The target is an aminoglycoside phosphotransferase domain-containing protein from sordariomyceta: MEFVEGVTMDELELEERQIVEKELEGHLATMRNLKSRHWGGPSGIVVPPYRVLNNSARPLWSMKIRDSEDLVFCHNDFSTHNVLVDPKTLKVNAILDWEYAGFFPQEFEGMYFRRPGPSVALGDEAHDEDELLSIMNANCLPL

The starting design is a 63-residue minibinder: RIVVELRVKRYSEEEPDLFAVYLFDKDGNEVGDFNVEELTLEELIEALKFLLGDKDVKVVKLN

A model of the two together, with the target as the first chain:
């Protein structure tokens, strides 16, 4: 059994995390260049990021095909505990936990790797869950 | 978990330009899945090799 060595980004000091963030911005740029008209999941049924899912009575959506290729590839759980790093080189070894990934509007990608903690707003940080849910409701197929 | 295998399947007969991508770890557990348009599929697979930290990730096409 082979394991990828390293530490999670949340175990790093602030200055170290800032170095890793620069690499992650490059990966985000790569992901944002991947476009689609089709939301998310393999059955045409979309599961939103956890912070939206936790705020909704509806776990699954069937989404309309977009008129233009304005959806981008999102990880949707992009927090420091999902970034595996070589502590000696500060290079990203792997990005983990892709269960919420797919094609979404760009605003769905919360950049939670900019501080330790979960992929939800903490303390006095702005909450976007209602805005994202509104976007999904405006773009879903009629029931 | 670390993704070691991508399984790629045409999404449905009704949407021939769309593919499903399933991500698997070494124990055979599905750890992610999403749709991708045919024109973007190869570009997505290439990007994933770097994002997943495994340039040797196995790609399997399902019928």
């Amino acid at each position: 059994m082979e394991f990828v060595e390293g530490v999670t980004m949340d175990e790093l000091e602030l200055e170290e995390r800032q170095i890793v963030e620069k690499e992650l911005e490059g990966h985000l740029a790569t992901m944002r260049n991947l476009k689609s008209r089709h939301w998310g999941g393999p059955s045409g049924i979309v599961v939103p990021p956890y912070r939206v899912l936790n705020n909704s009575a509806r776990p699954l959506w069937s989404m309309k095909i977009r008129d233009s290729e304005d959806l981008v590839f999102c990880h949707n759980d992009f927090s420091t505990h999902n970034v595996l790093v070589d502590p000696k080189t500060l290079k990203v070894n792997a990005i983990l936990d892709w269960e919420y990934a797919g094609f979404f509007p760009q605003e769905f990608e919360g950049m939670y790797f900019r501080r330790p903690g979960p992929s939800v707003a903490l303390g006095d940080e702005a909450h976007d869950e209602d805005e994202l849910l509104s976007i999904m409701n405006a773009n879903c197929l009629p029931l | 978990r670390i993704v070691v295998e991508l399984r790629v399947k045409r999404y449905s007969e009704e949407e021939p330009d769309l593919f499903a991508v399933y991500l698997f770890d070494k124990d055979g557990n599905e750890v992610g899945d999403f749709n991708v348009e045919e024109l973007t599929l190869e570009e997505l697979i290439e990007a994933l090799k770097f994002l997943l930290g495994d340039k040797d990730v196995k790609v399997v096409k399902l019928n």

The site combines a hydrophobic patch, including target L34, F73, W98 and F103, with a target loop running from K35 to G44. The binder lays its helix across the patch, while its third strand touches both surfaces and hydrogen-bonds to the loop's backbone.

Each candidate adds mutations to the best binder so far, called the parent. All structures and outcomes here are computed predictions about the interface, not measurements.

## Candidate 1: R1F/E37Y/L44I

R1F/E37Y/L44I is predicted to reduce affinity sharply compared with the starting design. In the parent, binder R1 makes a backbone hydrogen bond to target D97, binder E37 bonds to the backbone of target R37, and binder L44 rests on target L34 and F73. The variant cannot be placed reliably, so its contacts are unknown and no single mutation can be blamed.

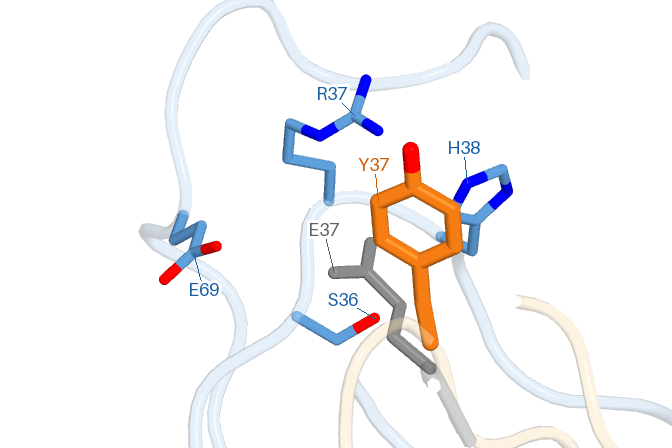
E37Y, overlaid on the parent's pose near target S36, R37, H38 and E69, with the old side chain gray, the new one orange and target residues blue. These views use one predicted model apiece and draw its polar contacts as dashes; the description keeps to bonds found in a majority of the models.

## Candidate 2: R1E/D33V/E37S

With R1E/D33V/E37S, predicted affinity drops. Binder V33 still meets target P42, but binder E1 only grazes target L96 and D97. Serine at 37 gives up the glutamate's contacts with target R37 and H38, and the backbone bond between binder V31 and target E99 also disappears. Any of these losses could contribute.

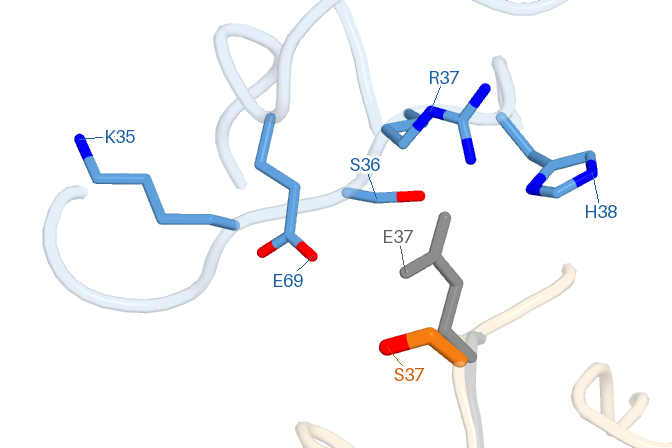
E37S beside target K35, S36, R37, H38 and E69.

## Candidate 3: Y11F/D27I/L44I

One would expect Y11F/D27I/L44I to bind more weakly than the parent. Binder F11 stays against target P42 and S43 but lacks the hydroxyl that bonded to the backbone of target S43 and G44. Binder I44 keeps the leucine's partners, and position 27 remains off the interface. Elsewhere, binder F34 and E43 lose touch with target A101 and L34, respectively, so the cost may be spread out.

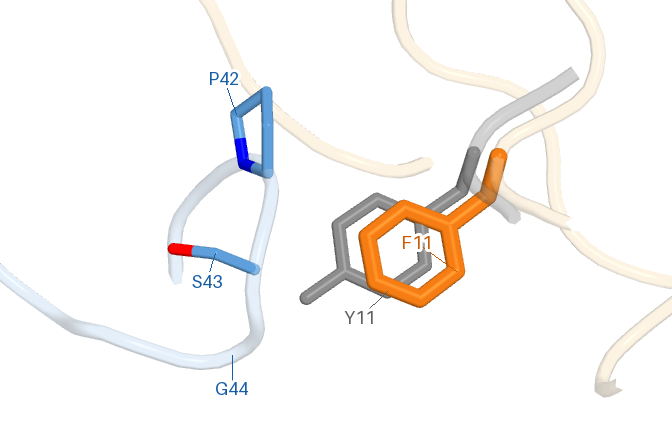
Y11F beside target P42, S43 and G44.

## Candidate 4: E37N

By the model's reckoning, E37N is a weaker binder than the parent. Asparagine removes a negative charge near target E69, which might seem helpful, but it neither bonds to the backbone of target R37 nor leans on target H38. The glutamate's reach probably outweighs the repulsion.

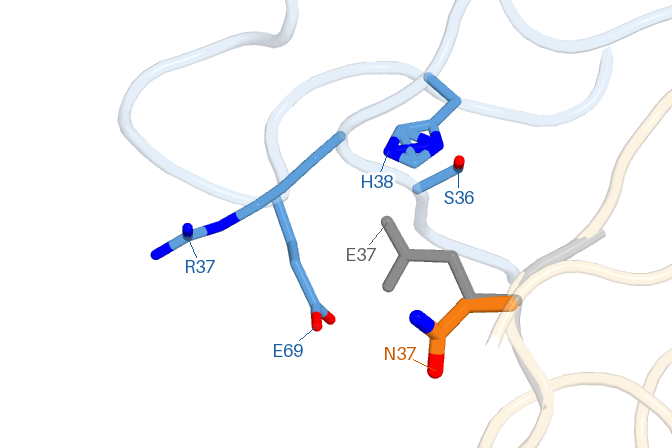
E37N beside target S36, R37, H38 and E69.

## Candidate 5: Y11A/L18E/K26R

For Y11A/L18E/K26R, predicted binding goes far down, and no dependable pose emerges. Y11A removes the ring that lay on target P42 and S43, while L18E puts a charge where a second-strand leucine met target H38. Both are likelier suspects than K26R, at a loop position with no stable contact, though none is tested alone.

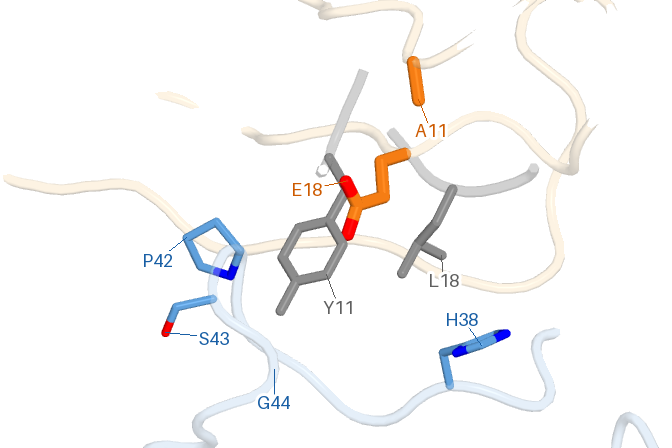
Y11A and L18E, overlaid on the parent's pose near target H38, P42, S43 and G44.

## Candidate 6: T40Q

T40Q is predicted to enhance affinity over the parent. In the binder's helix, glutamine keeps the threonine's hydrogen bond to the backbone of target K35 but gives up its packing against target L34. Meanwhile, binder L44 gains contact with target F103. The longer side chain may hold the bond while letting the helix settle differently. T40Q is carried forward.

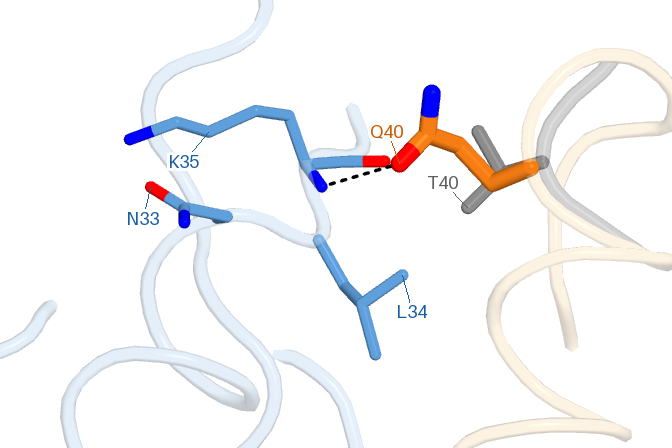
T40Q beside target N33, L34 and K35.

## Candidate 7: K55H

With K55H, the binder's computed affinity falls. Neither lysine nor histidine at this loop position touches the target consistently, and binder E37 actually gains packing against target H38. The contacts do not explain the result.

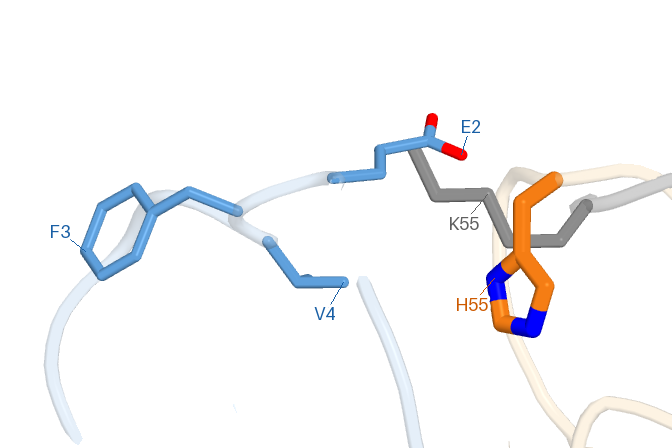
K55H with target E2, F3 and V4.

## Candidate 8: F34L

One would expect F34L to bind far more weakly than the parent. Binder F34 projects from the third strand onto target F73, A101 and G102, and with leucine there the model finds no convincing placement. Leucine is also hydrophobic, so the ring's size and flat shape are probably what matter.

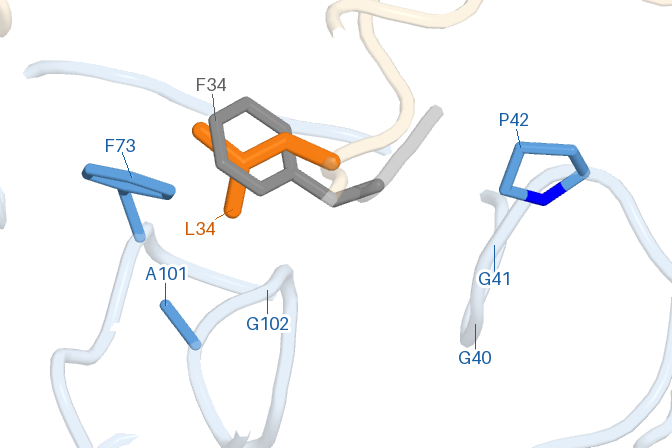
F34L, overlaid on the parent's pose near target G40, G41, P42, F73, A101 and G102.

## Candidate 9: R1G/I2M/A20S

The model rates R1G/I2M/A20S a stronger binder than the parent. Glycine drops the arginine's bond to target D97, while methionine keeps the isoleucine's contact with target V4 and also reaches target A94. Serine at 20 sits on target P42, as alanine did. The methionine's extra packing is a plausible source of the gain, but it is not isolated. All three mutations join T40Q in the parent.

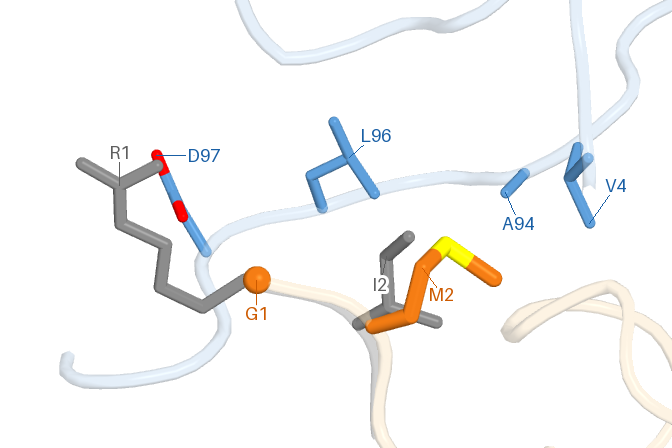
I2M and R1G with target V4, A94, L96 and D97.

## Candidate 10: Y11F

For Y11F alone, predicted binding stays about where it is. In the current parent, binder Y11 simply rests on target P42, without the hydrogen bonds seen in the starting design. Phenylalanine offers the same contact, which suggests the hydroxyl is dispensable in this setting. The parent keeps its tyrosine.

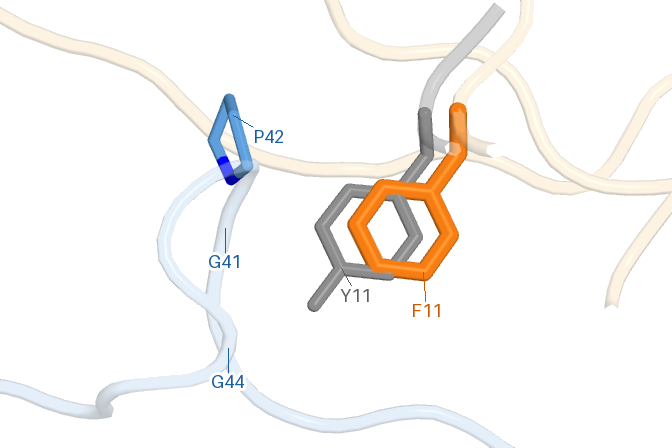
Y11F beside target G41, P42 and G44.

## Candidate 11: S20I/V31A/L44A

S20I/V31A/L44A is predicted to reduce affinity greatly. Binder A44 still touches target L34 but no longer reaches target F73, probably leaving the patch underfilled. Binder I20 keeps contact with target P42, though binder Y22 loses it. Binder A31 makes a backbone bond with target E99, which the parent's valine only brushed, but that does not rescue the combination.

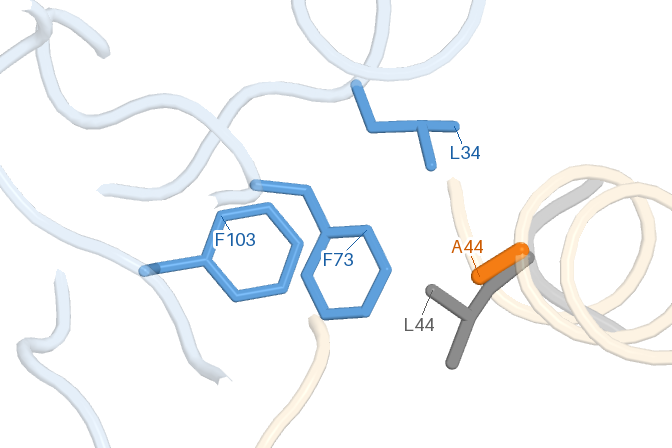
L44A with target L34, F73 and F103.

## Candidate 12: F34Y

With F34Y, modelled affinity plunges. The ring still meets target F73, A101 and G102 and adds target F103, but the binder shifts, and its E37 loses hold of target S36 and R37. The added hydroxyl seems not to fit without displacing the strand. Together with F34L, this points to a space closely matched to phenylalanine.

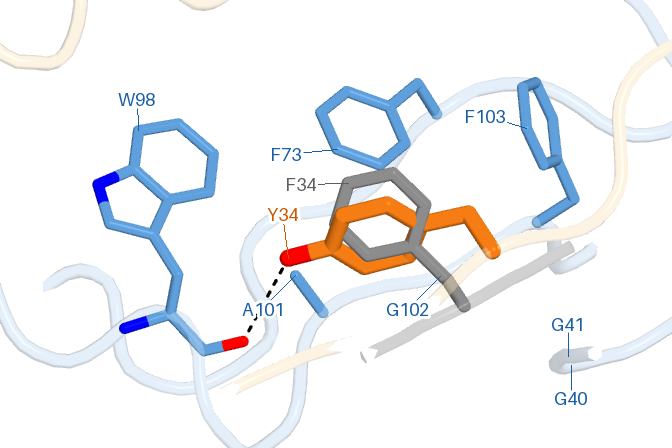
F34Y among target G40, G41, F73, W98, A101, G102 and F103.

## Candidate 13: E37R/L48H/L51I

One would expect E37R/L48H/L51I to bind much more weakly than the parent. The variant has no trustworthy pose, so only the old contacts offer clues. Binder E37 bonded to target S36 and R37, binder L48 covered target F73, and binder L51 nestled among target H27, M31 and W98. The reversed charge, the polar histidine or the isoleucine's different branching could each be disruptive.

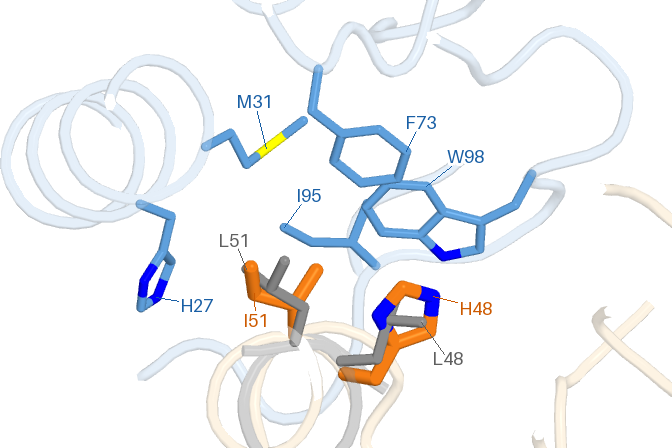
L51I and L48H with target H27, M31, F73, I95 and W98.

## Candidate 14: Y22H/V36A/E43L

By the model's reckoning, Y22H/V36A/E43L is a far weaker binder than the parent. Packing thins at each position: binder H22 leaves target P42, binder A36 hardly reaches target F103, and binder L43 only skims target L34. Binder S20 and N35 also lose packing against the target loop. The decline may reflect these losses adding up.

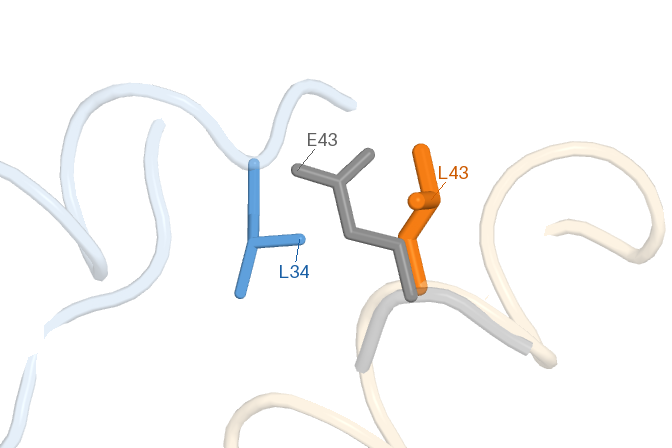
E43L beside target L34.

## Candidate 15: N35T/Q40Y/D54E

For N35T/Q40Y/D54E, computed binding goes down steeply. Binder T35 keeps the backbone pairing with target G40 but trades the asparagine's contacts with target G41 for further bonding to G40. Binder Y40 lies against target L34 and K35 without the glutamine's hydrogen bond, and position 54 stays out of contact. Binder S20 and Y22 both lose target P42, suggesting a poorer fit along the loop.

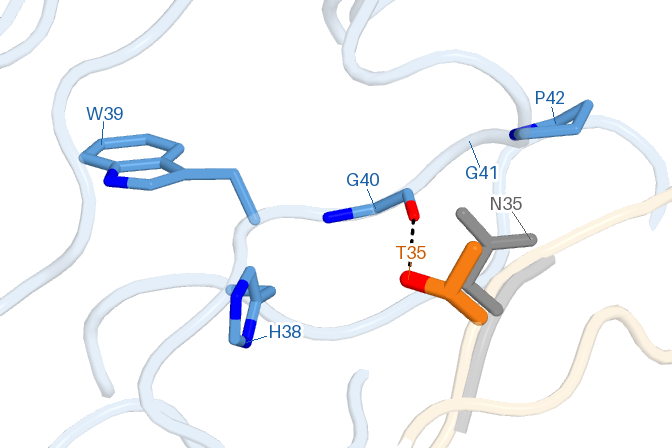
N35T beside target H38, W39, G40, G41 and P42.

## Candidate 16: Q40D

Q40D is predicted to reduce affinity severely, leaving the binder's placement uncertain. Both threonine and glutamine at this position bonded to the backbone of target K35. An aspartate side chain normally cannot donate a hydrogen bond, and its charge may sit poorly beside backbone carbonyls.

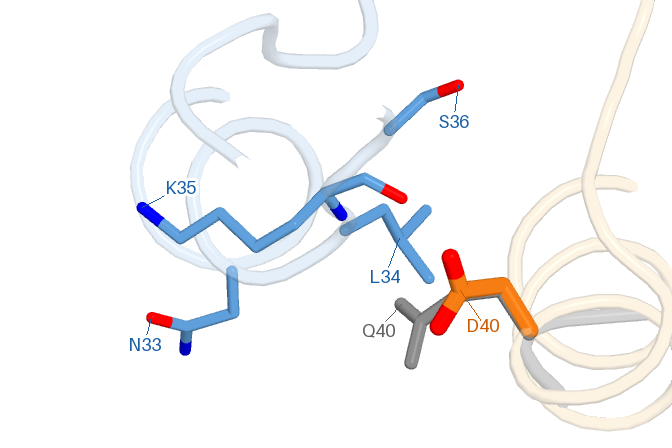
Q40D, overlaid on the parent's pose near target N33, L34, K35 and S36.

## Candidate 17: F34L

When F34L is made in the parent that now carries R1G/I2M/A20S, predicted affinity again falls sharply. No reliable pose replaces the one in which binder F34 met target F73, A101 and G102. The intervening mutations apparently do not lessen the need for that ring.

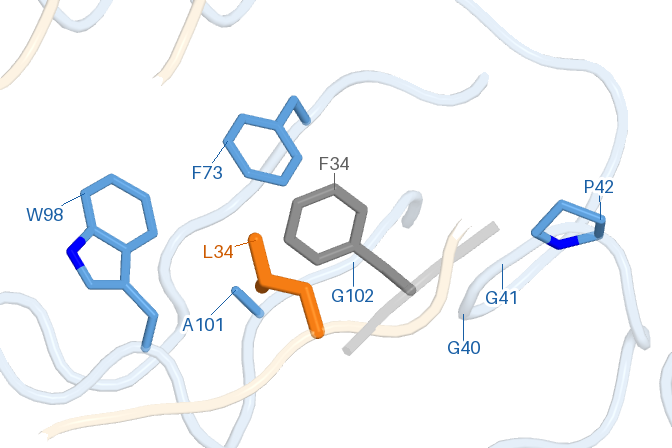
F34L with target G40, G41, P42, F73, W98, A101 and G102.

## Candidate 18: E43K/A47V/L52V

One would expect E43K/A47V/L52V to bind more tightly than the parent. All three lie in the binder's helix, where K43 and V52 keep the existing contacts with target L34 and W98, respectively. Valine at 47 presses against target T30 and L34, which alanine scarcely reached. Binder M2, L48 and L51 also gain packing with target L96, W98 and I95, in that order. Filling the gap at 47 is an appealing explanation, but the credit belongs to the set, which is carried forward.

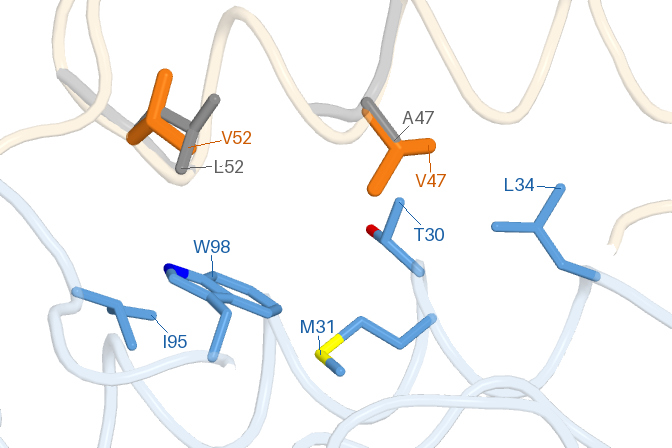
L52V and A47V with target T30, M31, L34, I95 and W98.

## Candidate 19: Y11F/F50P/D54N

The model rates Y11F/F50P/D54N about as good a binder as the parent. Binder F11 retains target P42, and position 54 remains free of the target. Proline at 50 loses the phenylalanine's contact with target H27, while binder V47 picks up target M31, perhaps compensating. Proline often disrupts helices but may be tolerated near the end of this one. The parent is retained.

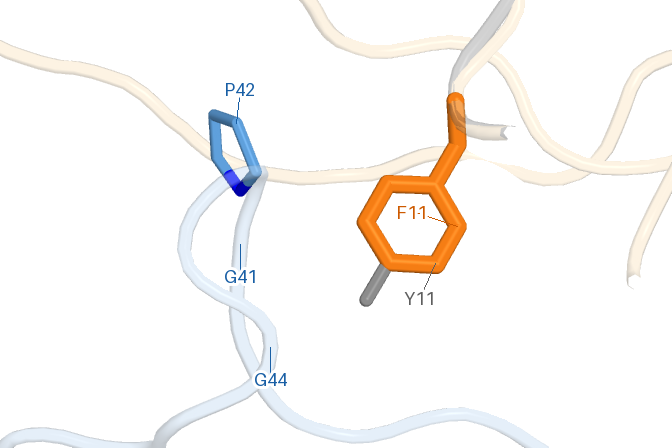
Y11F with target G41, P42 and G44.

## What the predictions favor

The best design is candidate 18, which carries R1G/I2M/A20S/T40Q/E43K/A47V/L52V. Its interface is confidently modelled, and it is predicted to bind far better than the starting design.

Its sequence is: GMVVELRVKRYSEEEPDLFSVYLFDKDGNEVGDFNVEELQLEKLIEVLKFLVGDKDVKVVKLN

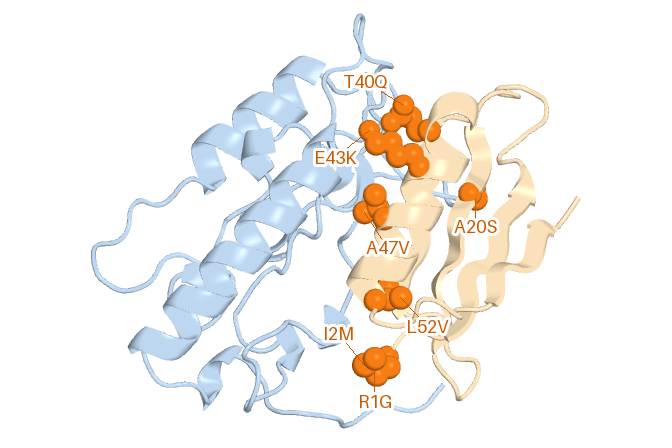
The final complex, with the target pale blue, the binder pale orange and side chains that differ from the start shown as orange spheres.

On the binder's third strand, the predictions favor phenylalanine at 34, against target F73, A101 and G102. They also favor glutamate at 37, which reaches target S36, R37 and H38 despite the nearby negative charge. Between them, binder N35 bonds to target G40 and G41, and binder V36 covers target F103, though these two are only tested in combinations.

On the binder's helix, they favor a hydrogen-bond donor that fits the backbone of target K35, with glutamine the best tried at 40. Aliphatic side chains at binder 44, 47, 48, 51 and 52 cover the patch around target L34, F73 and W98. At the edges, binder M2 reaches target A94 and L96, and rings at binder 11 and 22 rest on target P42, with either tyrosine or phenylalanine serving at 11 in the later designs.

The clearest things to avoid in the binder are leucine or tyrosine at 34, asparagine at 37 and aspartate at 40, along with histidine at 55 for reasons that remain unclear. More tentatively, the predictions disfavor shrinking the hydrophobic residues at 36 and 44 to alanine, or putting polar side chains at 18 and 48.